# Side-chain variants of a minibinder against a DUF2695 protein

The starting design was an 89-residue minibinder that lay with helix 1 across a largely helical, acidic face of its target, a DUF2695 domain-containing protein from Actinomycetes. All structures and binding outcomes here were computed, and none was measured in an assay.

Target sequence: MAVPPDKARRKQIRDQYKRAEREARAAALPMSREQLAELVEFVGDLVVSEGCDHTLRHTQVWIRAHDLEWTPIAGGLAELGGYCDCEVVMNCDPEDVFD

Starting design: SGAEARRKELYRRELRKIKRDFLRAKYNAKFRGGDTRGPMRRALEAMLRFVQEKAVPEERRDAIEYLRKLRDNSPAFADLAQEIIEGLQ

Predicted starting complex, target first:
Amino acid sequence: MAVPPDKARRKQIRDQYKRAEREARAAALPMSREQLAELVEFVGDLVVSEGCDHTLRHTQVWIRAHDLEWTPIAGGLAELGGYCDCEVVMNCDPEDVFD
Amino acid sequence: SGAEARRKELYRRELRKIKRDFLRAKYNAKFRGGDTRGPMRRALEAMLRFVQEKAVPEERRDAIEYLRKLRDNSPAFADLAQEIIEGLQ
Repeated sequence: MAVPPDKARRKQIRDQYKRAEREARAAALPMSREQLAELVEFVGDLVVSEGCDHTLRHTQVWIRAHDLEWTPIAGGLAELGGYCDCEVVMNCDPEDVFD
Repeated sequence: SGAEARRKELYRRELRKIKRDFLRAKYNAKFRGGDTRGPMRRALEAMLRFVQEKAVPEERRDAIEYLRKLRDNSPAFADLAQEIIEGLQ
């Protein structure tokens, strides 16, 4: 039928690469989708009411309160661009990570 | 039921996005200069419209409580938060 143009082929390759990258980043974060959703909501509400001091202080409180391992999660959040509480909310949204 | 569970999930996802957009407006205005209040007003008005259209009574009460925390802990935006609270009451 129609021969795909070189532009369409390059888009397909980029889309496959983006999907594989997203899957690898999600696999590096040892949290479920629901745990991440709860984390982001908790942190976001506190950032609104108490501000962000450019650390993961609220994130760390939640992680420790839920008996999760801090070091691997902090590493996974950093790979996603979450180096502070507001970045966790803005860059680590569960739909962006797992979808 | 399954339909109500899906409705709540979609509501929760969209509200989280709206709250994220509010934080982005606040963060960008702080570091890029310019009008801080316009973009944040638009984000809060988006929250008002969304909650008015989609929230069941419990979710509307939760949104009001969130806005009361913003009002009480962010003097620079207390007037904006109060306007939105009044639109939900």

On binder helix 1, Arg12, Arg13, Arg16, Lys19 and Arg20 formed salt bridges with target carboxylates. Farther along, Leu23, Arg24 and Tyr27 covered a patch made by target Cys86, Val89 and Met90. From binder helix 3, Tyr66, Leu70 and Asn73 rested along target Asp45, Val48 and Ser49. Each candidate was made from the template, meaning the best design so far, and compared with it.

## The contact faces of helices 1 and 3

My reading of the prediction was that L70R weakened binding greatly. Binder Leu70 had rested against target Val48, and with arginine there the binder could not be placed reliably. Setting a charged group against a nonpolar side chain probably spoiled a hydrophobic contact, even on so acidic a target.

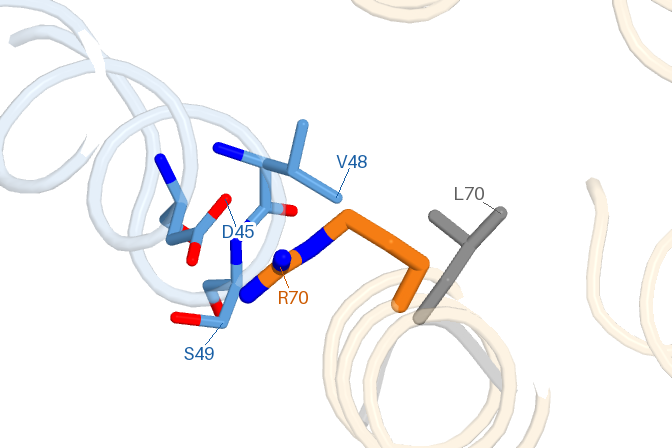
L70R laid onto the earlier design's pose, with the old side chain in gray, the new one in orange and target Asp45, Val48 and Ser49 in blue. Here and below, any dashes link polar atoms that lie close in one sampled model; only those that persist from model to model count as bonds in the text.

Set against the template, the R16Y candidate was predicted to bind far more weakly. Binder Arg16 had lain against target Val40, Glu41 and Pro94 while pairing with Glu41, Asp93 and Glu95. The candidate had no dependable pose, but a neutral tyrosine cannot form those salt bridges, which plausibly explained the drop.

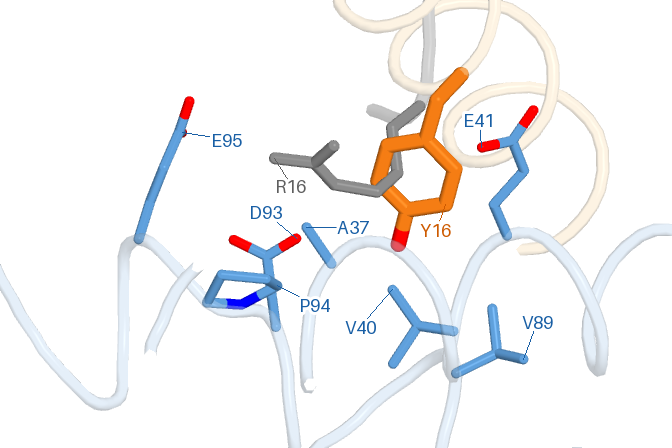
R16Y among target residues including Val40, Glu41, Asp93, Pro94 and Glu95.

The modeling suggested that L23Y loosened binding sharply relative to the template. Binder Leu23 had made a nonpolar contact with target Val89, and the candidate's position on the target was uncertain. The larger ring may have been hard to accommodate in this particular template, though no contacts were available to confirm that.

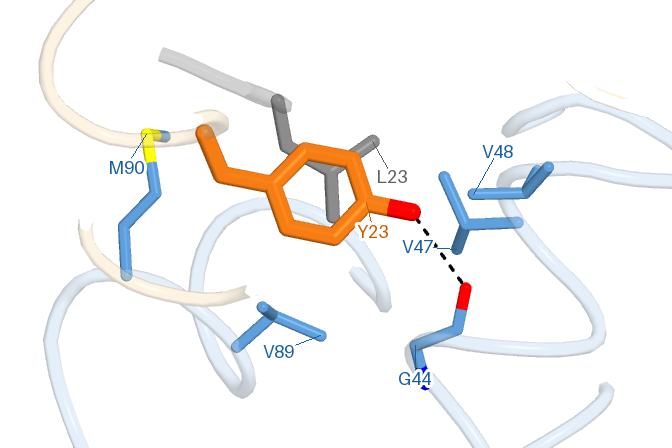
L23Y beside target Gly44, Val47, Val48, Val89 and Met90.

With R12I applied, predicted binding was much reduced. Binder Arg12 had formed salt bridges with target Glu34 and Glu41, also leaning on the latter. No trustworthy complex emerged with isoleucine, whose short, branched hydrocarbon presumably had little to offer the glutamates.

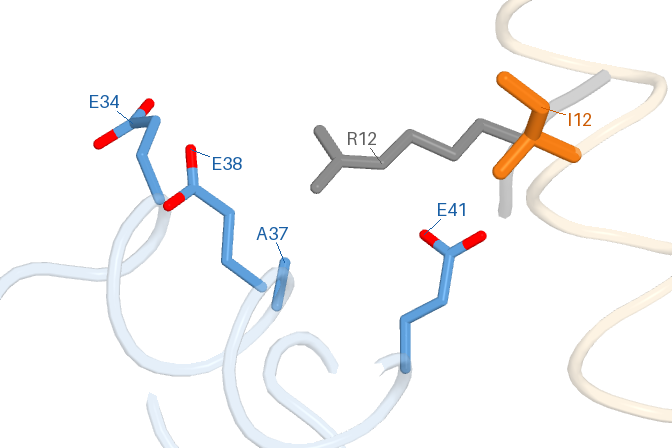
R12I with target Glu34, Ala37, Glu38 and Glu41.

R12S amounted to a large downgrade in computed binding. It too removed the arginine that paired with target Glu34 and Glu41, and left the binder's placement unresolved. Serine is polar but small and uncharged, so polarity alone did not seem to be enough here.

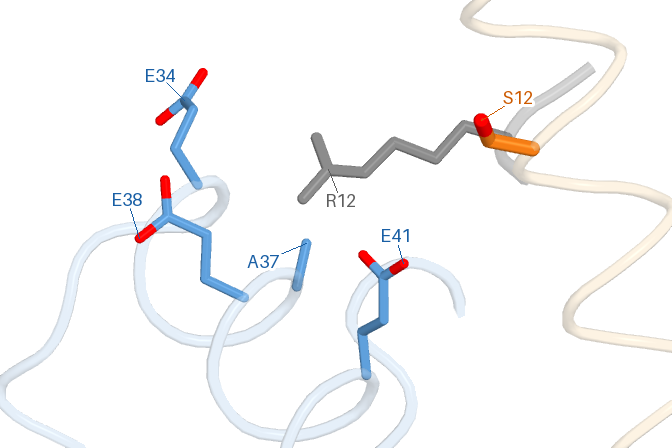
R12S with target Glu34, Ala37, Glu38 and Glu41.

The N73L candidate's predicted engagement with the target faded badly. Binder Asn73 had sat against target Ser49, whereas the leucine version found no convincing pose. Leucine is close to asparagine in size, so the loss of a polar amide beside the serine was a likelier cause than bulk.

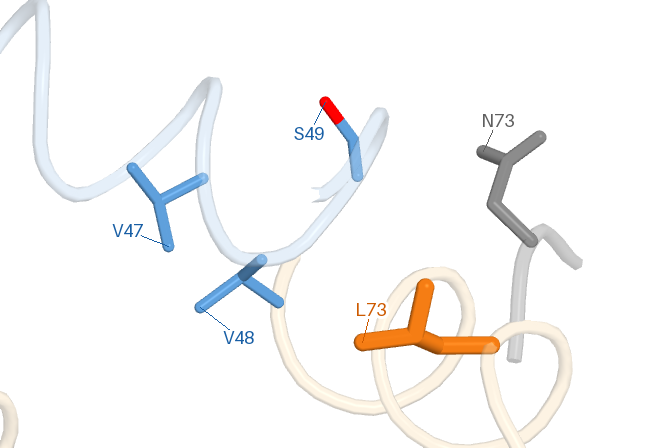
N73L near target Val47, Val48 and Ser49.

## The middle of helix 1 and the Ser49 edge

My guess from the model was that R20K weakened binding severely. Binder Arg20 had touched target Met90 and bridged to Asp93 and Asp96; lysine kept Met90 and Asp93 but not Asp96. Binder Arg16 and Leu23 also lost their packing against target Glu41 and Val89, respectively, although binder Arg12 reached target Glu38 and binder Phe31 met target His54. Charge was conserved, so arginine's reach and broad guanidinium group probably mattered.

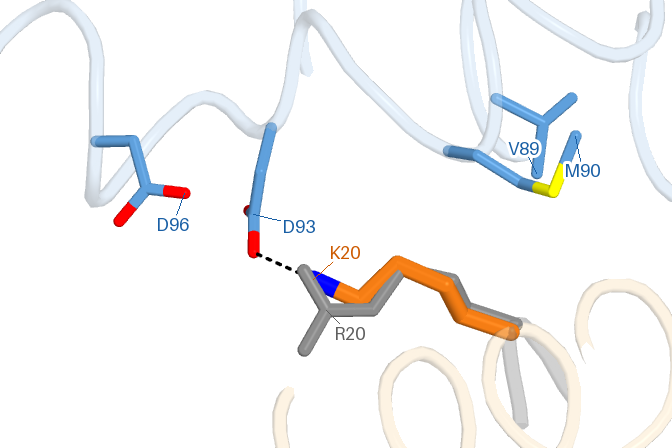
R20K with target Val89, Met90, Asp93 and Asp96.

Compared with the template, the K26L candidate was predicted to bind more tightly. Binder Lys26 had held no stable contact, and leucine only grazed target Val48. The larger changes were nearby: binder Leu23 met target Gly44, and binder Tyr27 settled against target His54 and hydrogen-bonded to Glu87, while binder Arg24 lost its hydrogen bond to the target Met90 backbone. A nonpolar residue at this margin may have helped its neighbors seat. K26L was carried forward into the template.

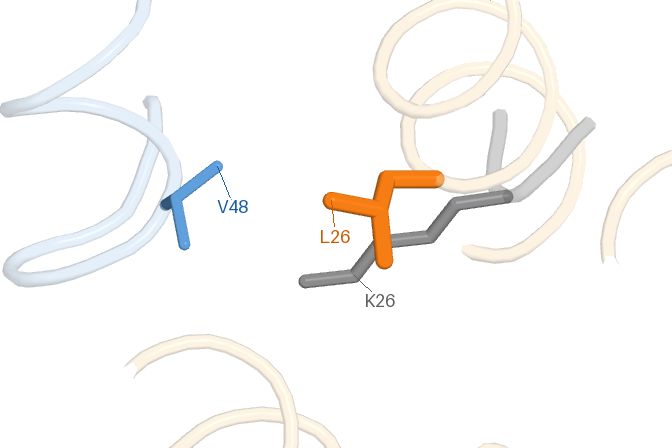
K26L beside target Val48.

The modeled complex suggested that N73Q loosened binding. In the new template, binder Asn73 both touched target Ser49 and hydrogen-bonded to its backbone. Glutamine kept only the touch, and the contacts that binder Leu23 and Tyr27 had just gained disappeared. The extra methylene probably carried the amide out of position.

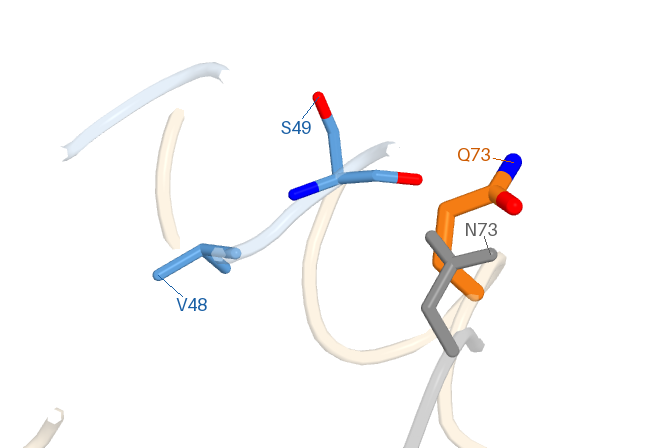
N73Q beside target Val48 and Ser49.

## Charged and aromatic positions along helix 1

With R12K in place, binding was expected to be greatly reduced. Unlike the arginine, binder Lys12 held neither Glu34 nor Glu41 of the target, nor anything else consistently. Binder Arg16 also let go of target Glu41. A positive charge on a shorter side chain apparently could not secure this end of the helix.

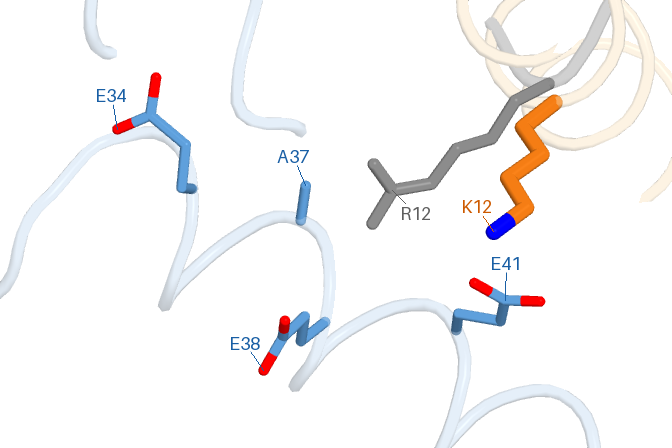
R12K with target Glu34, Ala37, Glu38 and Glu41.

Y27T came out as a major downgrade to predicted binding. Binder Tyr27 had spread over target His54, Cys86, Glu87 and Met90, with a hydrogen bond to Glu87. Threonine reached only Cys86 and Met90, and the distant binder Arg12 lost its salt bridge to target Glu34. Threonine also has a hydroxyl, but it seemingly lacked the length and flat surface needed to span this patch.

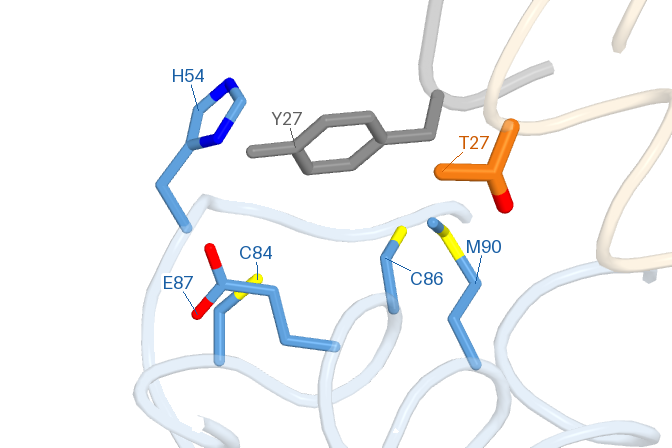
Y27T with target His54, Cys84, Cys86, Glu87 and Met90.

The L23Y candidate, now built on the template containing Leu26, held about steady in predicted engagement. Binder Leu23 had contacted target Gly44, Val47 and Val89, and tyrosine kept Gly44 and Val89. The salt bridge from binder Lys19 to target Asp45 was lost, as was the packing of binder Tyr27 against target Glu87. The same mutation had fared far worse alongside Lys26, so its cost evidently depended on the background. The template kept leucine.

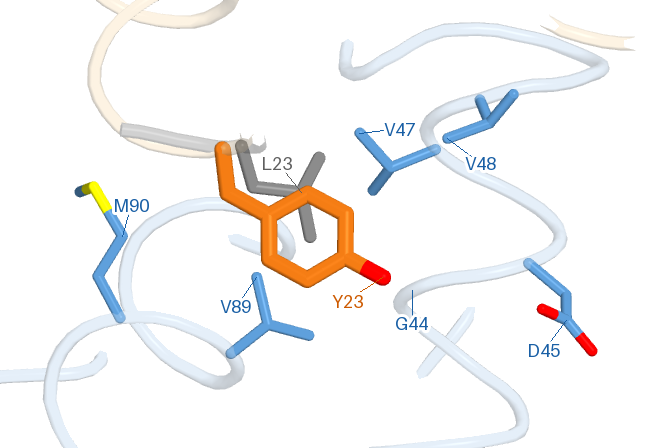
L23Y among target Gly44, Asp45, Val47, Val48, Val89 and Met90.

I took the prediction for R12H to mean much weaker binding. Histidine made no lasting contact in place of the salt bridges to target Glu34 and Glu41, and binder Arg16 again came away from Glu41. Binder Arg24 regained its hydrogen bond to the target Met90 backbone, which did not compensate. Histidine is short and mostly neutral, probably a poor match for these glutamates on both counts.

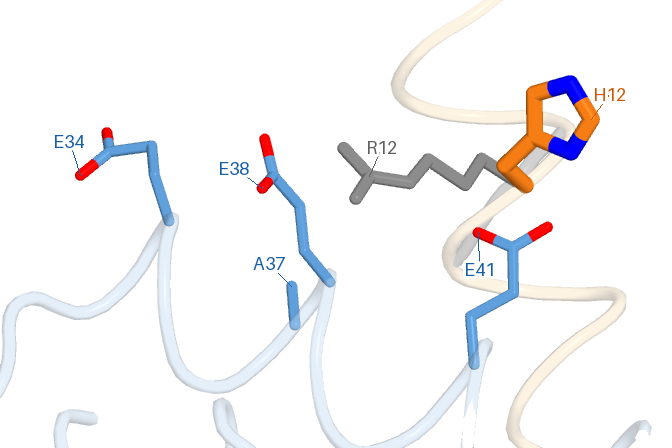
R12H with target Glu34, Ala37, Glu38 and Glu41.

Next to the template, the R16F candidate was computed to bind far more weakly. Phenylalanine still lay against target Val40 and Glu41 and traded Pro94 for Val89, but the salt bridges to Glu41, Asp93 and Glu95 were gone. Together with R16Y, this suggested that an aromatic ring could not replace the charge at binder position 16.

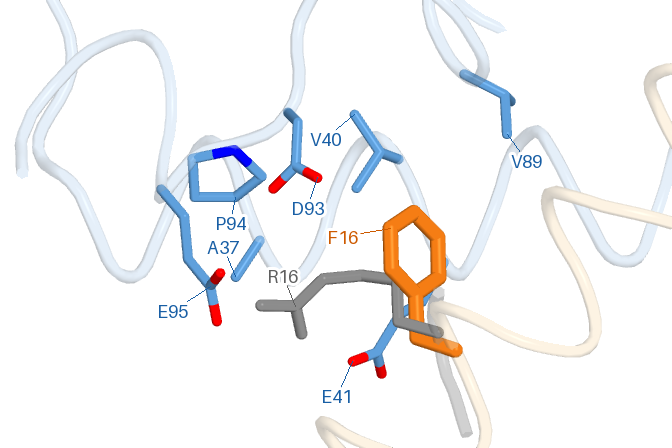
R16F among target residues including Val40, Glu41, Val89, Asp93 and Glu95.

## Binder loops and polar contacts

The modeled complex indicated that G34L tightened binding. Neither glycine nor leucine at this binder loop position made a persistent contact with the target. Elsewhere, binder Tyr27 gained target Cys84 and binder Leu23 lost target Gly44. Replacing a flexible glycine may have steadied the loop, but the contacts did not establish a cause. G34L joined K26L in the template.

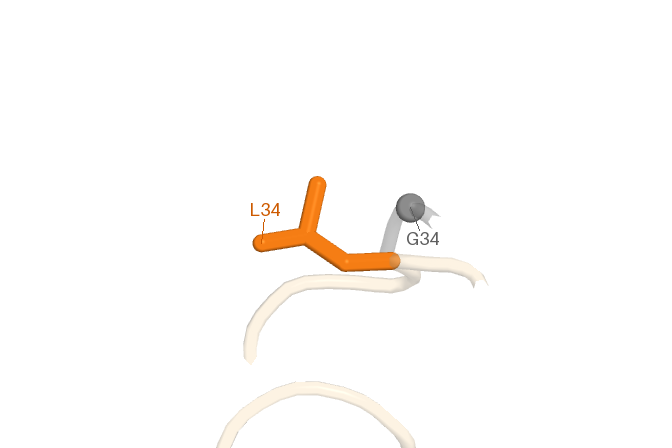
G34L in a binder loop, with no target residue close enough to be drawn.

With R20M applied, modeled binding fell steeply. In this template, binder Arg20 lay across target Val89 and Met90 and paired with Asp96, whereas methionine touched only Asp93. Binder helix 3 picked up contacts around target Ser49, but binder Arg12 lost its bridge to target Glu34. Taken with R20K, this implied that neither a long neutral chain nor charge alone could stand in for arginine.

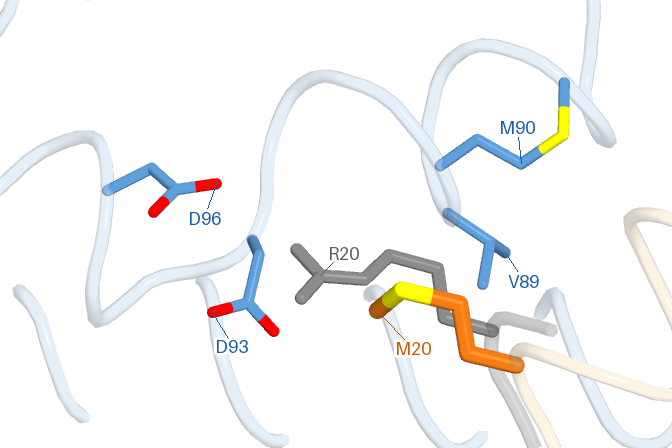
R20M with target Val89, Met90, Asp93 and Asp96.

N73D was best read as a large downgrade to expected binding. Binder Asn73 had rested on target Ser49, while aspartate only brushed Val48 and Ser49. Binder Leu23 and Tyr27 also lost target Cys86 and Cys84, respectively. Aspartate has nearly the shape of asparagine, so the likely trouble was its negative charge near an acidic surface, or the missing hydrogen-bond donor.

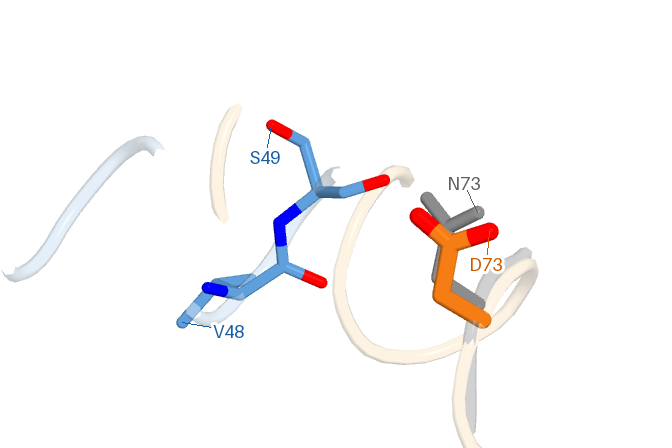
N73D beside target Val48 and Ser49.

The A76E candidate's engagement with the target was predicted to stay about level. Neither alanine nor glutamate at this binder loop position kept up any target contact, so the added charge probably lay too far away to matter. The mutation was not carried forward.

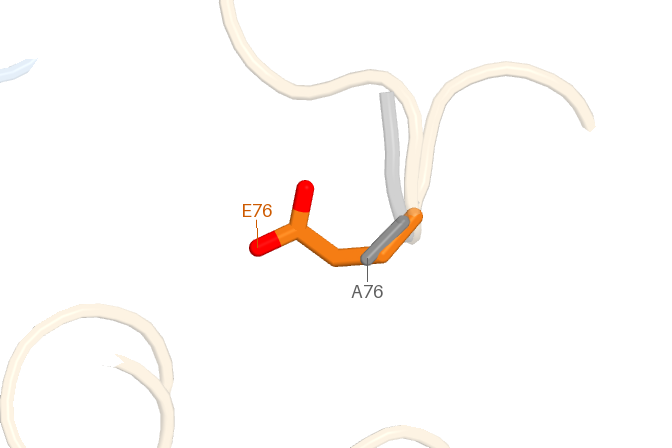
A76E in a binder loop, with no target residue near enough to be shown.

## The whole interface

The best design overall carried K26L and G34L. It ranked far above the start in predicted binding, and its interface was modeled with confidence.

Final design: SGAEARRKELYRRELRKIKRDFLRALYNAKFRGLDTRGPMRRALEAMLRFVQEKAVPEERRDAIEYLRKLRDNSPAFADLAQEIIEGLQ

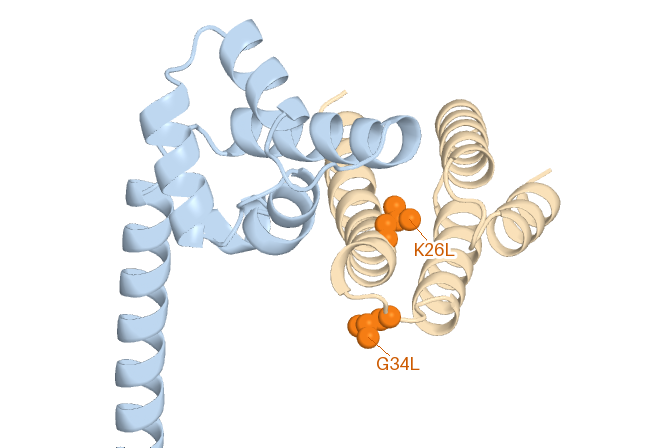
The whole final complex, with the target in pale blue, the binder in pale orange and the side chains changed by K26L and G34L as orange spheres.

The predictions favored arginine at binder positions 12, 16 and 20, facing the target's acidic residues Glu34, Glu41, Asp93, Glu95 and Asp96. Every replacement tried there fared far worse, including lysine at 12 and 20. Farther along helix 1, they favored the large ring of Tyr27 over the target patch running from His54 to Met90. Leucine suited binder position 23 against target Val47 and Val89, with tyrosine tolerated only once Leu26 was present.

On binder helix 3, the predictions favored nonpolar Leu70 against target Val48 and the short, neutral amide of Asn73 beside target Ser49. They argued against arginine at 70 and against a longer, nonpolar or acidic side chain at 73. The predicted gains came from leucines at binder positions 26 and 34, which had little or no contact with the target and left the main interface side chains in place.